Designing an antibody against a rubrerythrin diiron-binding domain

The surface this antibody covers is helical, with exposed hydrophobic side chains set among acidic and basic ones. It belongs to a rubrerythrin diiron-binding domain-containing protein from unclassified Candidatus Omnitrophota.

The target sequence, possibly one domain of the protein: MLDRHYKQLWETRFLKILESEKEAFLFYKYLIETNKNLLERTKAKPVLEQIMRDEASHARVACKLIRLVRRKKISEREGGNG

The starting antibody Fv: VH: QVQLVQSGAEVKKPGSSVKVSCKASGGTIRYYELSWVRQAPGQGLEWMGWIFSYFGILNYAQKFQGRVIITADESSNTAYMELNSLKSEDTAVYYCAKLDSSLTGGGRFRYLNAFGIWGQGTMVTVSS VL: DIVLTQTPLSLPVSLGDQASISCRSSQSLVNSYGDTALHWYLQKPGQSPKLLIYKVSNRFSGVPDRFSGSGSGTDFTLKISRVEAEDLGVYFCSQYVSDDSITFGAGTKLELK

Predicted starting complex, target first:
């Protein structure tokens, strides 16, 4: 019971991180699409693209953490303790 | 403006596989969270999984784990759903669907967590 | 998986009637952001589903204001103030609370008497 409570708490935290990374992607895609001329004139586009790659990596890590948290429930001996 | 166009109807034998395609126009499929949803004749909707190619992440519904493979090809702007070991109960219309987003009050982009754009559907019939 | 139970399964109406469709969930639909991830779709005969209402009460773009959604906790309602011919079809509620499970209600067929 205590393990289930903390498991759900950490799952919720990691899901929030994943959703934040997806929403940040929407913002950076918008910036690049609406500022093409400025980004062409400056060297800012490679920096924004690096930030987006870092966020994609963070999203993959969040997915791994979510799966690790969920796997503890699957490994319960009695099964179906829900 | 974004449209999802799926491949044509298929007739398959039990034990075989099917691969349904979903091509995006007016947008870039790599940038979508794209789901596959099926509907058996006269039945409700059943989610199969999603892919978000930009992040390189995906999920499958537990029911389809081990039988479904969802992929995307960025060069052709096309996503695919492959279902293996077909049975008669896999007879259904298969849809691809895009997760929508909007600019909310307060200036933040948020996902709706709902599907605003659907493909036209692909009928897959599994019979001997 | 979160189970969504729709009532009624069939709703005969006359044009101009008010219609009300219920969706009940087996557990809370509040996601990690605090949004209630309950949505309504309409599927007309021979067509793909179309989004009507997202996150309980928000009308999707192009949806007439005769459609409204409400609810809280585990009980949700879709209302149509005056049914028109183009409103006939099957209505589904749906949830997307967690990234690995999306479920749909069994549907409510809105049909002429």
């Amino acid at each position: 019971m205590l393990d289930r409570h903390y498991k759900q708490l950490w799952e919720t935290r990691f899901l929030k991180i994943l959703e934040s990374e997806k929403e940040a992607f929407l913002f950076y895609k918008y910036l690049i699409e609406t500022n093409k001329n400025l980004l062409e004139r400056t060297k800012a586009k490679p920096v924004l693209e690096q930030i987006m790659r870092d966020e994609a990596s963070h999203a993959r890590v969040a997915c791994k953490l979510i799966r690790l948290v969920r796997r503890k429930k699957i490994s319960e001996r009695e099964g179906g303790n829900g | 403006q974004v449209q999802l166009v799926q491949s044509g109807a298929e007739v398959k034998k039990p034990g075989s596989s099917v691969k349904v395609s979903c091509k995006a126009s007016g947008g870039t499929i790599r940038y979508y969270e794209l789901s596959w949803v099926r509907q058996a004749p006269g039945q409700g909707l059943e989610w199969m999984g999603w892919i978000f190619s930009y992040f390189g992440i995906l999920n499958y519904a537990q029911k389809f784990q081990g039988r479904v493979i969802i992929t995307a090809d960025e060069s052709s702007n096309t996503a695919y759903m492959e279902l293996n070991s077909l049975k008669s109960e896999d007879t259904a219309v298969y849809y691809c669907a895009k997760l929508d987003s909007s600019l909310t009050g307060g200036g933040r982009f948020r996902y709706l967590n709902a599907f605003g754009i659907w493909g036209q559907g692909t009928m897959v019939t599994v019979s001997s | 998986d979160i189970v969504l139970t729709q009532t009624p399964l069939s709703l005969p109406v006359s044009l101009g009637d008010q219609a009300s469709i219920s969706c009940r969930s087996s557990q809370s639909l509040v996601n990690s952001y605090g949004d209630t991830a309950l949505h309504w779709y309409l599927q007309k005969p021979g067509q793909s589903p179309k989004l009507l209402i997202y996150k309980v009460s928000n009308r999707f773009s192009g949806v007439p204001d005769r459609f409204s959604g409400s609810g809280s906790g585990t009980d949700f309602t879709l209302k149509i103030s005056r049914v028109e011919a183009e409103d006939l079809g099957v209505y589904f509620c749906s949830q997307y609370v967690s990234d690995d499970s999306i479920t749909f209600g069994a549907g409510t067929k809105l049909e002429l008497k």

All structures and binding effects here come from computation, and none was measured in a laboratory. The prefixes H: and L: mark the antibody's heavy and light chains, and residues without a prefix are the target's. Numbering runs sequentially along each chain. Each variant is built on the running best, initially the starting design, and compared with it.

1. What happens with L to R at position H:103 and S to V at position L:32? The pair is predicted to strengthen binding and becomes the running best. H:L103 has no lasting contact, whereas H:R103 lies against Y30 and hydrogen-bonds to it. L:V32 keeps serine's contacts with L15 and K16 and adds T12. Either gain may outweigh the loss of a salt bridge between H:R108 and E23.

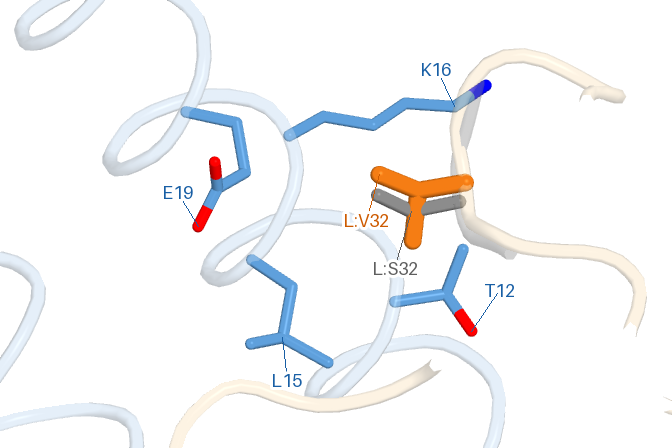
S to V at position L:32, with the old side chain gray, the new one orange, and target residues T12, L15, K16 and E19 blue. The close-ups each come from a single predicted structure, whose polar contacts are dashed; only those that persist from model to model count as bonds in the text.

2. How about Y to D at position H:31 with Y to F at position H:54? These are predicted to be beneficial, and both carry forward. H:D31 still touches F25 and K29, and its carboxylate adds a salt bridge to K29. H:F54 meets M52 as well as F25 and A56, a nonpolar patch that plausibly suits a ring without a hydroxyl. Their contributions cannot be separated.

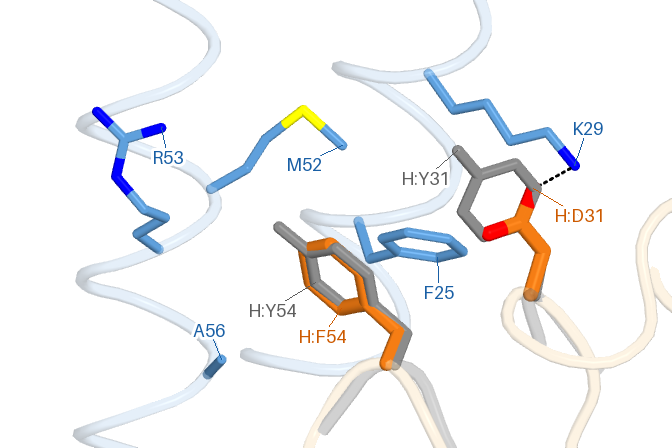
Y to F at position H:54 and Y to D at position H:31, with target F25, K29, M52, R53 and A56.

3. Suppose we combine D to Y at position H:31 with Y to S at position H:111? This is predicted to weaken binding greatly, so the running best stands. H:Y31 gives up the K29 salt bridge. The ring of H:Y111 rests on K22, E23 and L26, and serine holds none of those contacts, probably because it is too short.

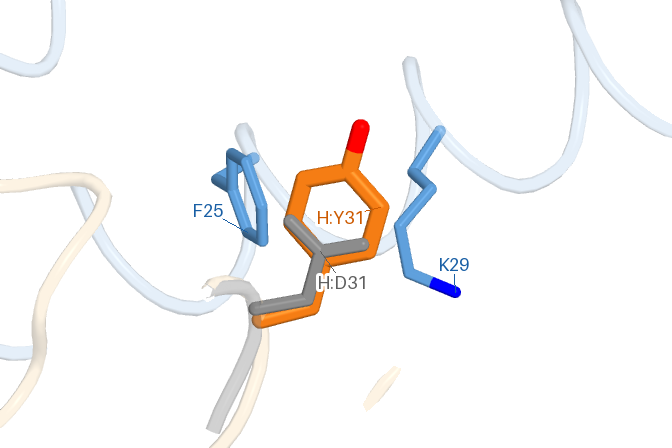
D to Y at position H:31, beside target F25 and K29.

4. What follows from I to R at position H:57 and Y to L at position L:33? By the model, the variant is far less likely to bind, and it is dropped. H:I57 sits against R60 and C63. Arginine trades R60 for L18 and brings its positive charge near K22, which may repel it. L:L33 still touches E19 but cannot make tyrosine's hydrogen bonds to the backbone of K16 and S20.

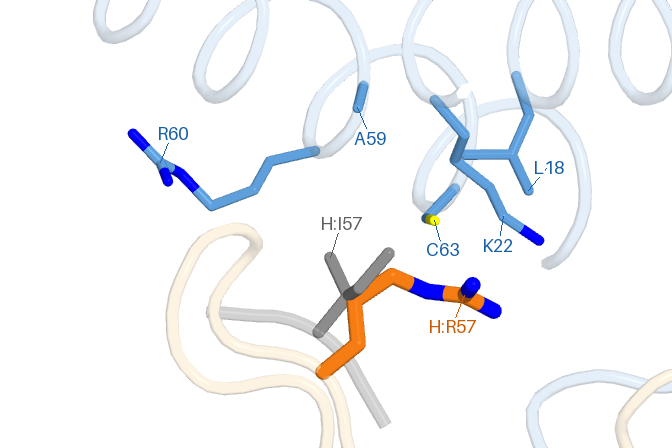
I to R at position H:57, among target L18, K22, A59, R60 and C63.

5. What would you expect of F to H at position H:52, L to F at position H:58 and Y to L at position L:96? Together they are predicted to be strongly deleterious, and none is kept. H:H52 retains F25 but loses K22, and L:L96 loses tyrosine's faint contact with that same lysine. H:F58 keeps the backbone hydrogen bond to R67 and adds packing there. Poorer enclosure of K22 is one possible cause.

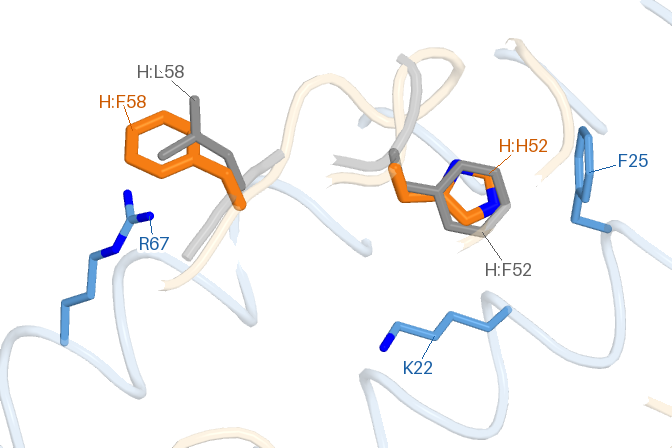
F to H at position H:52 and L to F at position H:58, with target K22, F25 and R67.

6. Where do Y to F at position H:111 and D to F at position L:99 lead? They are predicted to be neutral, leaving the running best unchanged. H:F111 holds K22 and L26 but not E23. L:F99 exchanges the R70 salt bridge for wider packing, adding C63, I66 and R67 to L15 and L18. The gains and losses may roughly cancel.

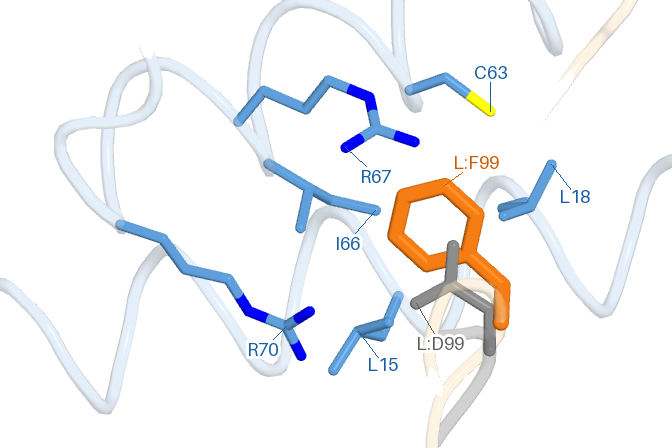
D to F at position L:99, with target L15, L18, C63, I66, R67 and R70.

7. And F to Y at position H:55, paired with Y to T at position L:96? This is predicted to weaken binding sharply and is set aside. H:F55 nestles among E21, K22, F25, E55, A56 and A59. Tyrosine hydrogen-bonds to the backbone of E21 but packs less widely, suggesting that its hydroxyl fits awkwardly. L:T96 loses the glancing contact with K22 and may share responsibility.

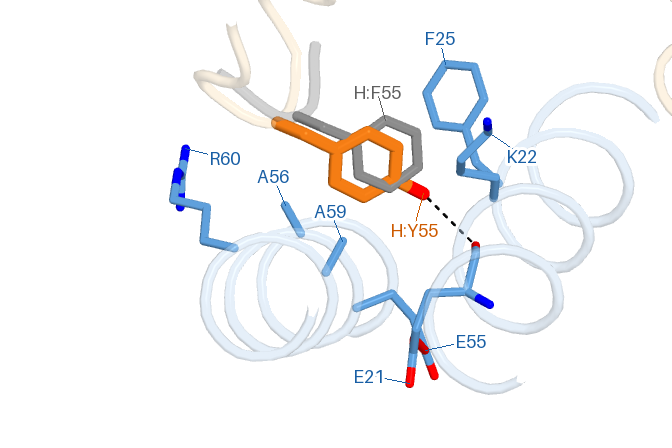
F to Y at position H:55, among target E21, K22, F25, E55, A56, A59 and R60.

8. How does the design respond to F to E at position H:55 and N to Q at position H:59? It is less likely to bind, by the model, and neither substitution stays. H:E55 loses the ring's contacts with the target's E21, F25 and E55, and a carboxylate probably sits poorly in this partly nonpolar, partly acidic site. Either amide at H:59 only brushes the target.

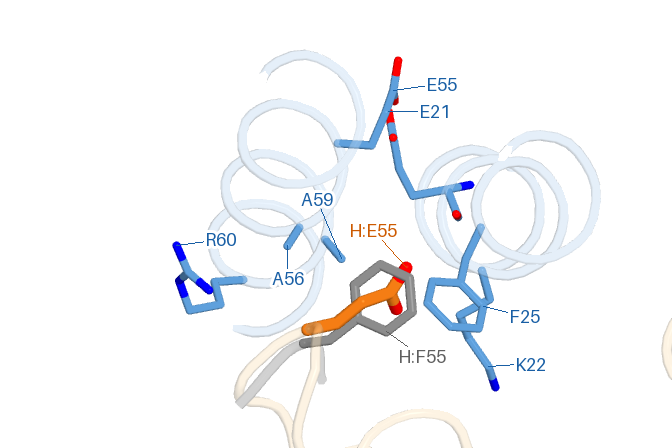
F to E at position H:55, among target E21, K22, F25, E55, A56, A59 and R60.

9. What comes of D to S at position H:31, N to G at position H:59 and R to Y at position H:110? The combination is predicted to be deleterious and is discarded. H:S31 loses the salt bridge to K29 and H:Y110 the one to E23, while H:59 remains peripheral. H:R108 pairs with E23 again, apparently without making up the difference.

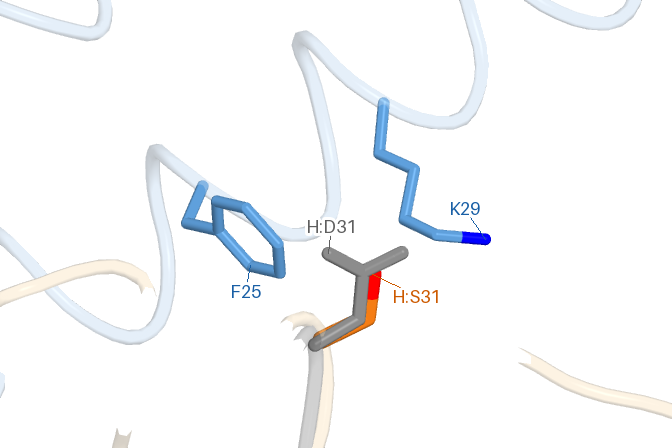
D to S at position H:31, beside target F25 and K29.

10. What if we make F to S at position H:55, G to D at position H:56 and S to Q at position L:98? These are predicted to weaken binding, so the running best holds. H:S55 keeps the backbone hydrogen bond to R60, but its packing shrinks to A56. That seems the likeliest cost, since H:D56 grazes R60 as glycine does and L:Q98 preserves the hydrogen bond to R70.

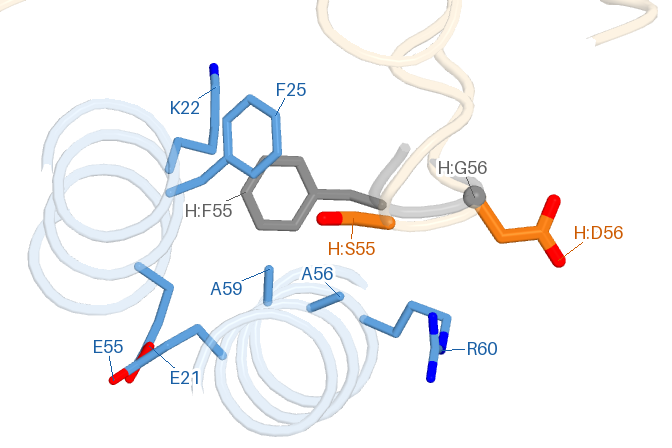
F to S at position H:55 and G to D at position H:56, with target E21, K22, F25, E55, A56, A59 and R60.

11. How do N to P at position H:59 and S to G at position L:98 fare? The model makes this variant less likely to bind, and it is not kept. L:G98 lacks the hydroxyl that bonds to R70. H:P59 still skims R67, but neighbouring H:L58 loses its backbone hydrogen bond to that arginine, perhaps because proline constrains the chain.

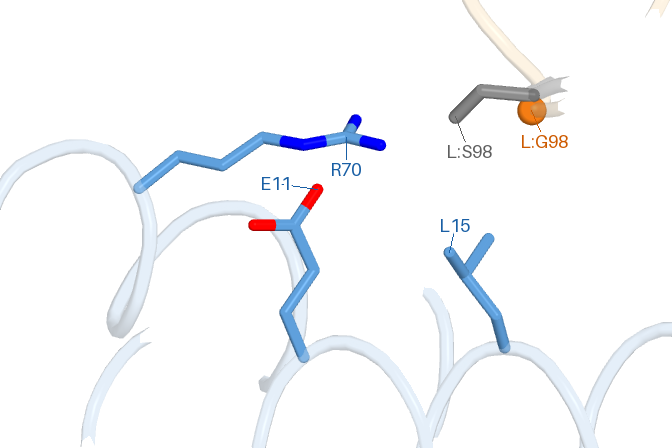
S to G at position L:98, with target E11, L15 and R70.

12. What about D to E at position H:31 with Y to P at position H:111? The pair is predicted to be highly deleterious and is dropped. H:E31 preserves aspartate's contacts, including the salt bridge. Suspicion therefore falls on H:P111, which keeps L26, loses K22 and E23, and may distort the loop.

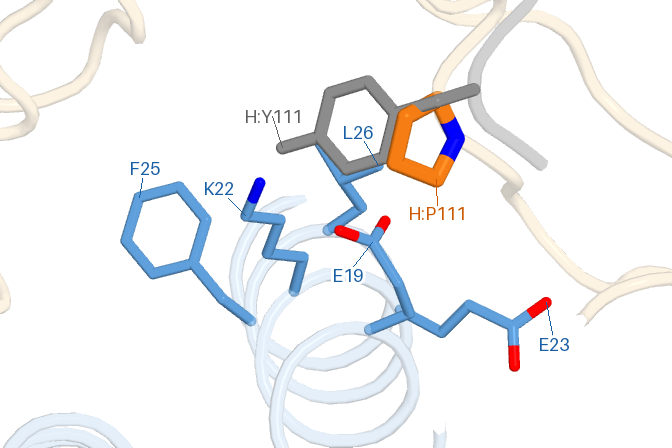
Y to P at position H:111, with target E19, K22, E23, F25 and L26.

13. What is the effect of D to E at position H:100, Y to W at position H:111 and Y to N at position L:33? The variant is predicted to strengthen binding and becomes the running best. H:W111 covers K22, E23 and L26 as tyrosine does, and adds a hydrogen bond to the backbone of K22. L:N33 exchanges tyrosine's contacts with K16, E19 and S20 for a hydrogen bond to E23, and H:N59 now bonds to R67. These bonds may explain the gain. Neither acid at H:100 touches the target steadily, so contacts cannot explain its role.

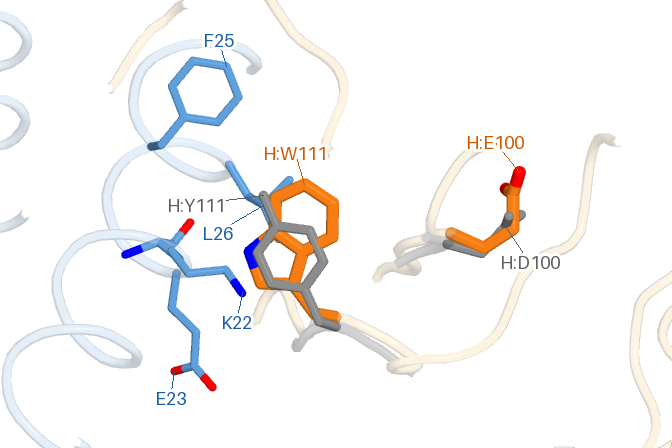
Y to W at position H:111 and D to E at position H:100, with target K22, E23, F25 and L26.

14. Suppose we make F to V at position H:54 and D to F at position L:99? This is predicted to weaken binding, and the running best stands. The smaller H:V54 reaches F25 but no longer M52 or A56. L:F99 again swaps the R70 salt bridge for packing, and L:N33 loses its bond to E23. Because L:F99 also appears in a neutral variant, the missing ring at H:54 is the likelier cause.

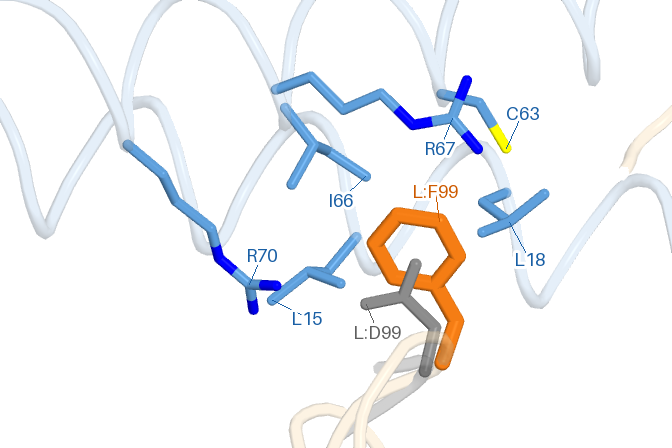
D to F at position L:99, with target L15, L18, C63, I66, R67 and R70.

15. What would you expect of D to I at position H:31 and R to N at position H:108? They are predicted to be deleterious, and neither carries forward. H:I31 still touches F25 and K29 and removes a like charge near the target's E33, but it cannot form the K29 salt bridge. H:R108 pairs with E23 in the running best, whereas asparagine makes no lasting contact. The lost charge pairs probably outweigh any relief from repulsion.

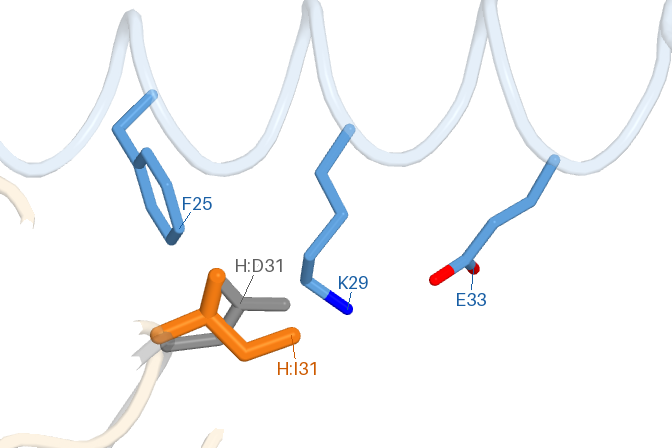
D to I at position H:31, beside target F25, K29 and E33.

The best design overall is variant 13, which the model makes far more likely to bind than the start. It carries H:D31, H:F54, H:E100, H:R103, H:W111, L:V32 and L:N33.

Its sequence: VH: QVQLVQSGAEVKKPGSSVKVSCKASGGTIRDYELSWVRQAPGQGLEWMGWIFSFFGILNYAQKFQGRVIITADESSNTAYMELNSLKSEDTAVYYCAKLESSRTGGGRFRWLNAFGIWGQGTMVTVSS VL: DIVLTQTPLSLPVSLGDQASISCRSSQSLVNVNGDTALHWYLQKPGQSPKLLIYKVSNRFSGVPDRFSGSGSGTDFTLKISRVEAEDLGVYFCSQYVSDDSITFGAGTKLELK

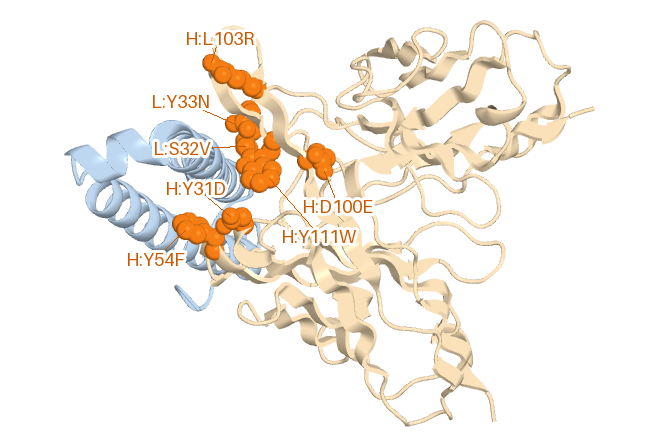
The whole final complex, with the target pale blue, the binder pale orange and the side chains that differ from the start as orange spheres.

What, then, does this target want? Substitutions always come in groups here, so each preference is an inference. The predictions favor an aromatic core, with phenylalanines at H:52, H:54 and H:55 around F25 and a large ring at H:111 over K22 and L26. Tryptophan fills that place in the best design, while tyrosine and phenylalanine seem tolerated. H:F109, never varied, extends the packing to F27 and Y30.

Around this core, the predictions favor complementary charges and hydrogen bonds: aspartate at H:31 for K29, arginines at H:108 and H:110 and asparagine at L:33 for E23, and a hydrogen-bonding side chain at L:98 for R70. H:E33 pairs with K22, and L:D99 and L:D100 with R70, although packing may replace the charge at L:99. Arginine at H:103 and valine at L:32 together reach out to Y30 and T12.

The predictions argue against shrinking the core rings, adding polarity at H:55, placing a positive charge near K22, and putting proline at H:59 or H:111. They also favor keeping L:Y96, since both variants that replace it are predicted to bind far more weakly, something its slight contact does not explain.